The target is DNA gyrase subunit A from Micrococcaceae.

Target sequence: MTPEEELQNQRETLMILEVIIQAIDRHEEVFQAIENTESHVEALAALKELLGVGDMRARVVLDMQVRRFTVSERRNVEEQISLLKQEIGALD

Starting antibody Fv, numbered sequentially along each chain: VH: QVQLQQSGAELVRAGSSVKMSCKASGYTFKYVAINWVKQRPGQGLEWIGYIDQRNGETSYNEKFKGKTTLTVDRSSSTAYMQLRSLTSEDAAVYFCARHIIYSPLVLILYFDSWGQGTTLTVSS VL: DIQMTQTTSSLSASLGDRVTISCRASQDIYYKVNWYQQKPDGTVKLLIYYLDNLQSGVPSRFSGSGSGTDYSLTISNLEHEDIATYFCQQFNSLPVTFGGGTKLEIK

All structures and effects on binding here are computed estimates, not measurements.

The first mutant combines heavy-chain Tyr31→Trp, Arg98→Tyr, Tyr102→Ile and Leu105→Tyr, and the predicted outcome is a complex about as stable as before. Position 98 loses its salt bridge to target Glu6, while positions 31 and 102 keep their packing but lose hydrogen bonds to target Glu79 and Gln80. The pose shifts, and Tyr105 hydrogen-bonds to target Glu73 and Asn76, so gains may offset losses. The starting sequence remains the working design.

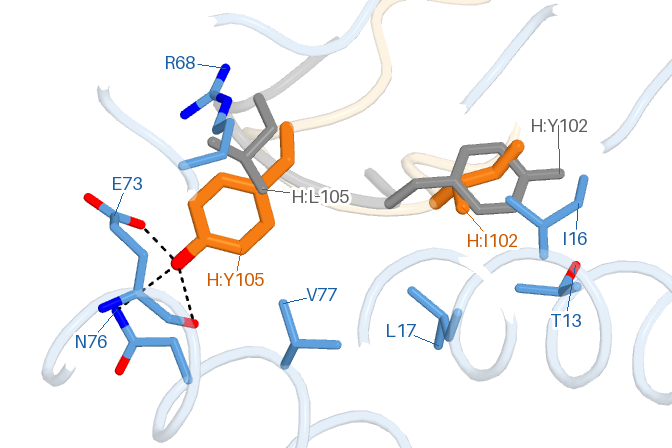
Heavy-chain Leu105→Tyr and Tyr102→Ile, with old side chains gray, new ones orange, and target residues including Ile16, Glu73 and Asn76 blue. Throughout, dashed lines are the polar contacts of just the one model drawn; only those that persist from model to model count as bonds in the text.

Under heavy-chain Val106→Trp, predicted binding is far better. Valine rests against target Val60 and Met64, whereas tryptophan finds no lasting partner, so its own contacts do not explain the gain. The loop may instead settle more favorably around target Arg68: heavy-chain Leu107 now packs there, and heavy-chain Tyr102 moves its backbone hydrogen bond there from target Gln80. The edit enters the working design.

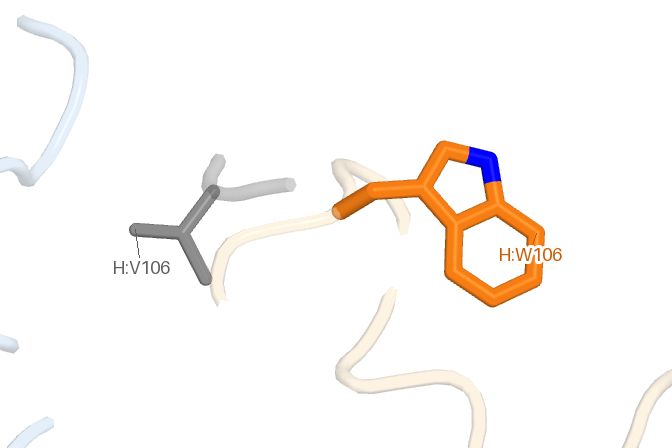
Heavy-chain Val106→Trp, with the old binder laid onto the new pose and no target residue near enough to draw.

Within the heavy chain, Phe29→Tyr hardly alters predicted affinity. The ring stays against target Leu84 but leaves Gln80 and Leu83, and the residue gains a backbone hydrogen bond to target Glu87. The exchange looks roughly even and is not kept.

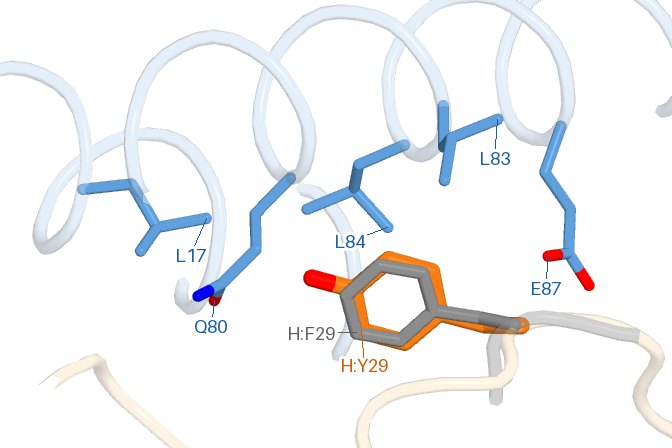
Heavy-chain Phe29→Tyr with target Gln80, Leu83, Leu84 and Glu87.

In terms of predicted binding, heavy-chain Tyr102→Thr is on par with the working design. Tyrosine covers target Thr13, Ile16 and Leu17, while the shorter threonine reaches only Leu17, and the backbone hydrogen bond switches from target Arg68 to Gln80. The ring seems dispensable, but Tyr102 stays.

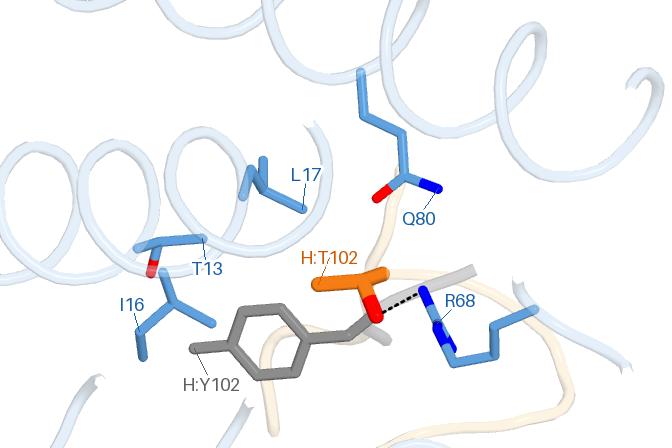
Heavy-chain Tyr102→Thr with target Thr13, Ile16, Leu17, Arg68 and Gln80.

For light-chain Tyr31→Phe, computed affinity is essentially unaltered. Without its hydroxyl, the ring still lies against target Arg59 and also meets His40 and Leu44. The broader packing brings no clear benefit, and the edit is dropped.

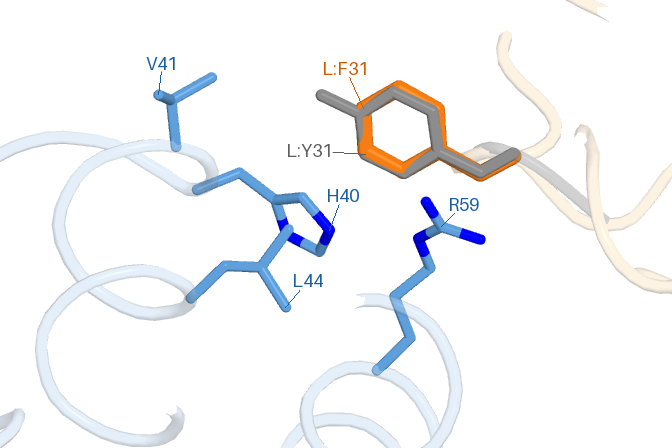
Light-chain Tyr31→Phe with target His40, Leu44 and Arg59.

Light-chain Tyr50→Asp is predicted to destabilize the complex severely. Tyrosine lies across target Met56, Arg59 and Val60, with a backbone hydrogen bond to Arg59. The mutant cannot be placed reliably on the target, so its contacts are unknown. A short, charged side chain is plausibly a poor substitute for a ring against methionine and valine. Tyr50 is retained.

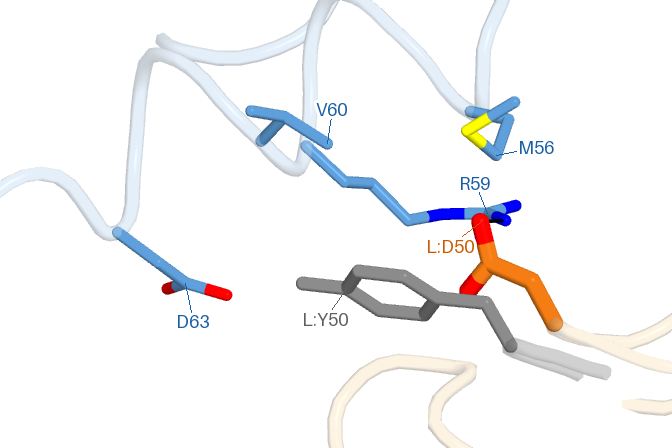
Light-chain Tyr50→Asp with target Met56, Arg59, Val60 and Asp63.

With heavy-chain Tyr27→Lys, modelled binding is largely unaffected. Tyrosine only grazes target Glu6 and Glu87, and lysine only grazes target Ala90, which suggests a peripheral position. Nearby heavy-chain Val2 and Thr28 lose contacts at no evident cost. The working design is unchanged.

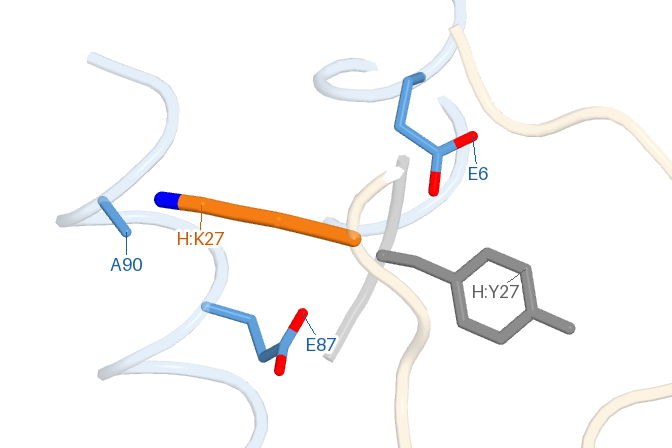
Heavy-chain Tyr27→Lys with target Glu6, Glu87 and Ala90.

Within the light chain, Asp52→Tyr sharply decreases predicted affinity. Aspartate forms a salt bridge with target Arg59, despite sitting near the like charge of target Asp55. Tyrosine loses the bridge and merely brushes target Asp55 and Met56, and some packing on target Asp63, Arg68 and Glu73 disappears elsewhere. The charge pair appears to be worth more than relief from the repulsion, and Asp52 stays.

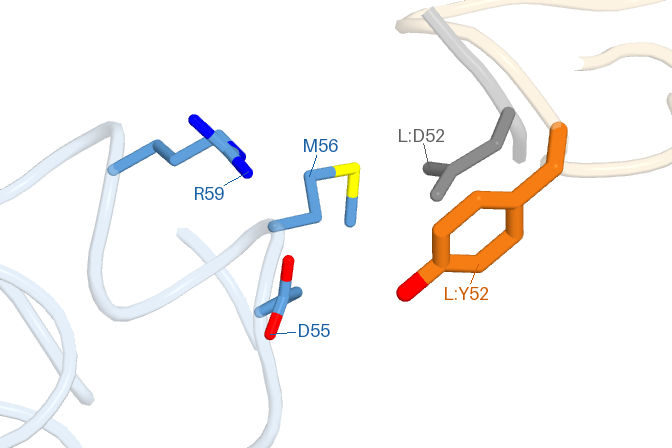
Light-chain Asp52→Tyr with target Asp55, Met56 and Arg59.

Heavy-chain Arg98→Met makes the binder inferior to the working design in predicted binding. Methionine is long but uncharged, and it replaces the salt bridge to target Glu6 with no persistent contact. New packing of heavy-chain Trp106 against target Ile20 and Arg68 apparently cannot compensate. The edit is discarded.

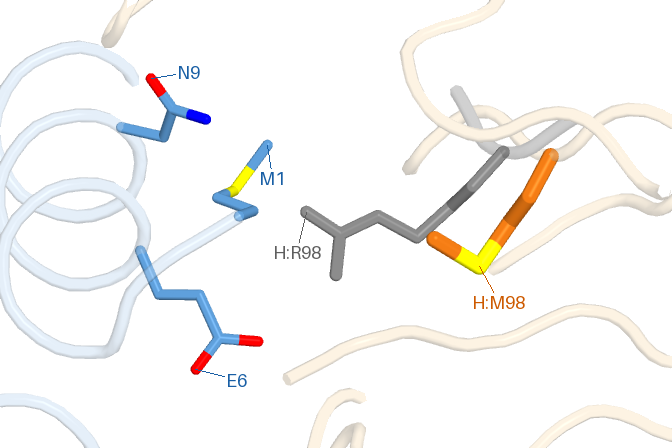
Heavy-chain Arg98→Met with target Met1, Glu6 and Asn9.

For heavy-chain Leu107→Phe and Asp112→Leu together with light-chain Tyr49→Phe and Asp52→Glu, expected affinity is about the same. Position 107 gives up packing on target Ile20 and Arg68, and position 49 leaves target Met56. Position 112 trades a hydrogen bond to target Asn9 for packing against it and Met1. Glu52 preserves the salt bridge to target Arg59, consistent with charge mattering more than length there. None of these edits is carried forward.

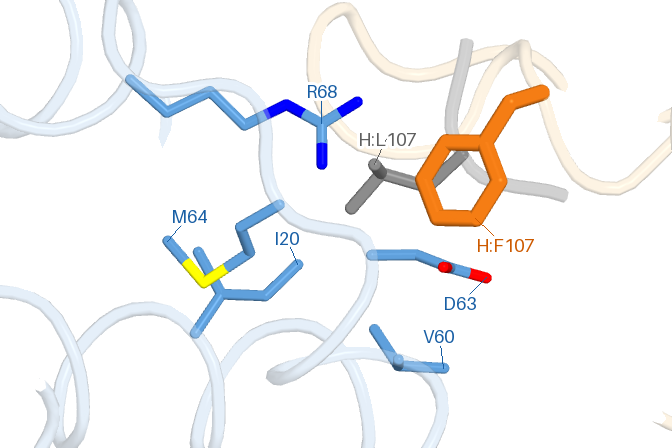
Heavy-chain Leu107→Phe with target Ile20, Asp63 and Arg68.

Combining heavy-chain Tyr31→His, Ile108→Phe and Asp112→Thr with light-chain Asp52→Met greatly destabilizes the modelled complex. Position 31 moves from target Gln80 and Leu83 to Glu87, position 108 loses target Val60, and position 112 loses its hydrogen bond to target Asn9. Met52 cannot form the salt bridge with target Arg59. That loss echoes Asp52→Tyr and is a likely contributor, although this mutant does not isolate it. The working design stands.

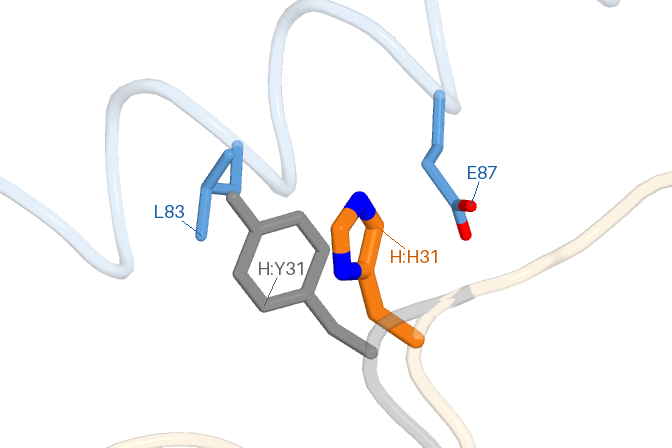
Heavy-chain Tyr31→His with target Leu83 and Glu87, the old binder laid onto the new pose.

Under heavy-chain Pro104→Ser, predicted binding is better. This residue of the CDR-H3 loop faces target Glu73, which proline can only lean against. Serine hydrogen-bonds to it, and giving the acidic residue a polar partner probably accounts for the gain. Ser104 joins Trp106 in the working design.

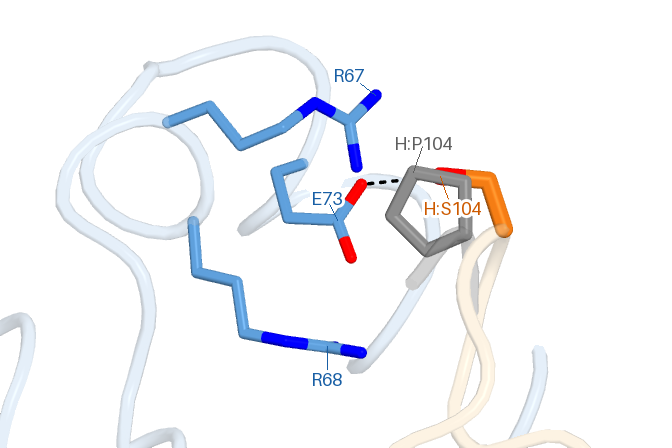
Heavy-chain Pro104→Ser with target Arg67, Arg68 and Glu73.

Within the heavy chain, Phe29→Tyr, Ile101→Thr, Leu105→Ala and Tyr110→Phe together increase predicted affinity. Thr101 and Ala105 preserve backbone hydrogen bonds to target Gln80 and Arg68, respectively. Position 105 sheds its packing on target Arg67 and Arg68, position 29 leaves target Gln80 and Leu84, and position 110 has no consistent partner before or after. These contacts do not explain the improvement, and no single edit can take credit. All four are carried forward.

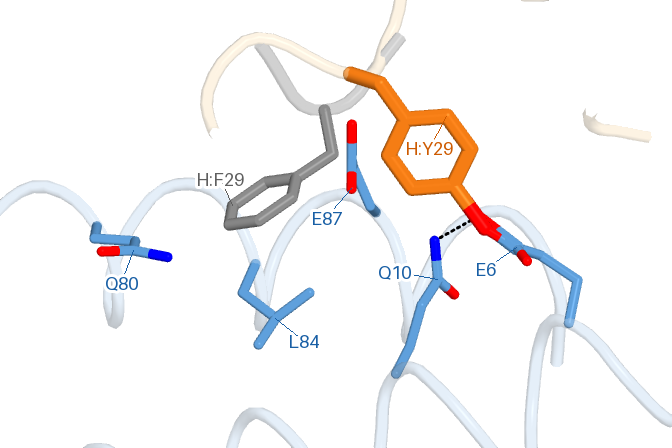
Heavy-chain Phe29→Tyr with target Gln80, Leu84 and Glu87.

In terms of computed binding, heavy-chain Ser103→Ile is far inferior to the working design. Serine makes a hydrogen bond to target Glu73 and a backbone hydrogen bond to target Gln80, and isoleucine exchanges both for packing on target Val77. Heavy-chain Tyr102 and Trp106 also lose their backbone bonds to target Arg68, suggesting that the branched, nonpolar side chain disturbs a wider polar network. Ser103 stays.

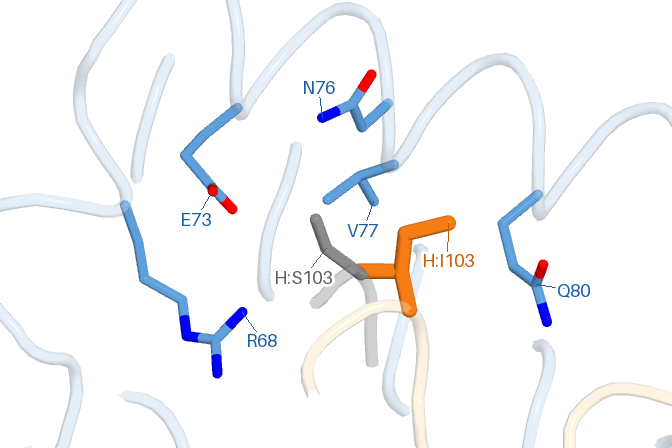
Heavy-chain Ser103→Ile with target Arg68, Glu73, Val77 and Gln80.

For heavy-chain Tyr102→Leu and Ile108→Leu with light-chain Tyr30→Leu and Tyr50→Asn, predicted affinity is badly compromised. The heavy-chain leucines keep most of the earlier packing, on target Ile16, Leu17 and Val60. In the light chain, Leu30 scarcely reaches target His40, and Asn50 loses both the packing on target Arg59 and a hydrogen bond to target Asp63. Given Tyr50→Asp, the missing ring at 50 is a reasonable suspect, though the other edits may contribute. The set is not kept.

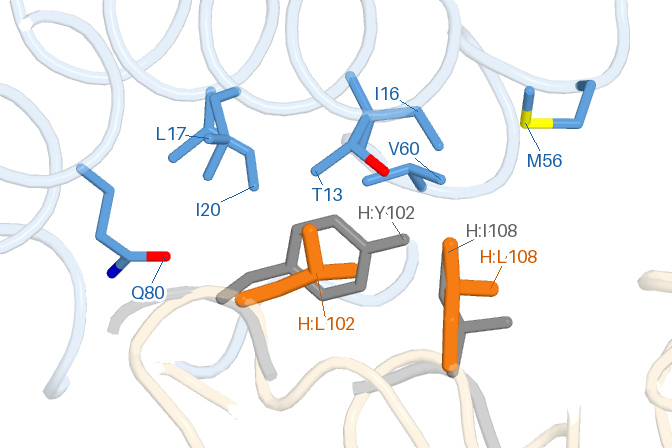
Heavy-chain Tyr102→Leu and Ile108→Leu with target Thr13, Ile16, Leu17 and Val60.

The predicted outcome of heavy-chain Arg98→Leu is a much less stable complex. Like methionine, leucine loses the salt bridge to target Glu6 and finds nothing in its place. Hydrogen bonds from heavy-chain Thr28 to target Glu87 and from heavy-chain Thr101 to target Gln80 also vanish. The bridge probably helps anchor this pose; its loss is tolerated only in the first mutant, where other edits and a shifted pose may compensate. Arg98 is retained.

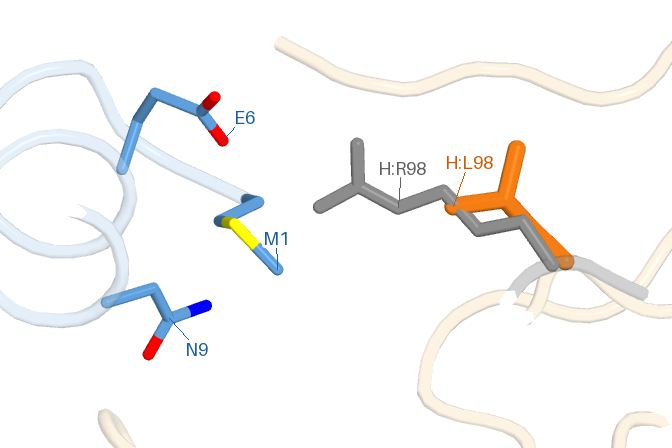
Heavy-chain Arg98→Leu with target Met1, Glu6 and Asn9.

The best design overall carries heavy-chain Phe29→Tyr, Ile101→Thr, Pro104→Ser, Leu105→Ala, Val106→Trp and Tyr110→Phe, with the light chain unchanged. It is predicted to bind far better than the start, and its interface is modelled with confidence.

Final sequence: VH: QVQLQQSGAELVRAGSSVKMSCKASGYTYKYVAINWVKQRPGQGLEWIGYIDQRNGETSYNEKFKGKTTLTVDRSSSTAYMQLRSLTSEDAAVYFCARHITYSSAWLILFFDSWGQGTTLTVSS VL: DIQMTQTTSSLSASLGDRVTISCRASQDIYYKVNWYQQKPDGTVKLLIYYLDNLQSGVPSRFSGSGSGTDYSLTISNLEHEDIATYFCQQFNSLPVTFGGGTKLEIK

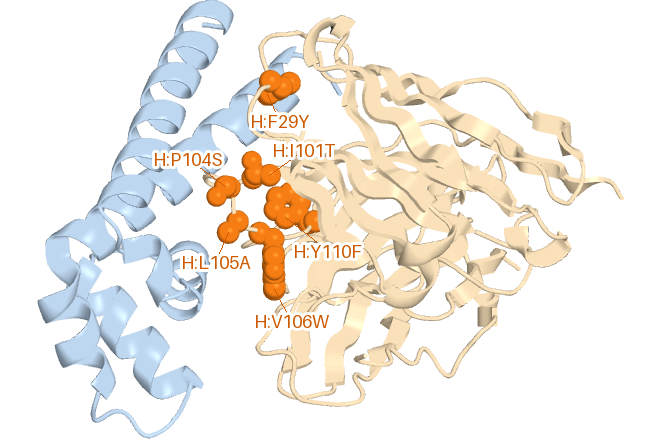
The final complex, with the target pale blue, the binder pale orange and side chains that differ from the start as orange spheres.

Against this target, the predictions favor charged anchors on both chains: heavy-chain Arg98 opposite target Glu6, and an acid at light-chain 52 opposite target Arg59. Beside that acid, they favor light-chain Tyr50 lying across target Met56 and Arg59. In CDR-H3, they favor small polar residues at heavy-chain 103 and 104, near target Glu73, and tryptophan over valine at 106, in a loop that makes backbone hydrogen bonds with target Gln65, Arg68 and Gln80. Heavy-chain 102 and 108 cover the nonpolar target residues Ile16, Leu17 and Val60, although 102 need not be aromatic.

Heavy-chain 27 and 29 and light-chain 31 tolerate the substitutions tried. The predictions argue against neutralizing either anchor, replacing light-chain Tyr50 with a short polar residue, or putting a bulky nonpolar side chain at heavy-chain 103.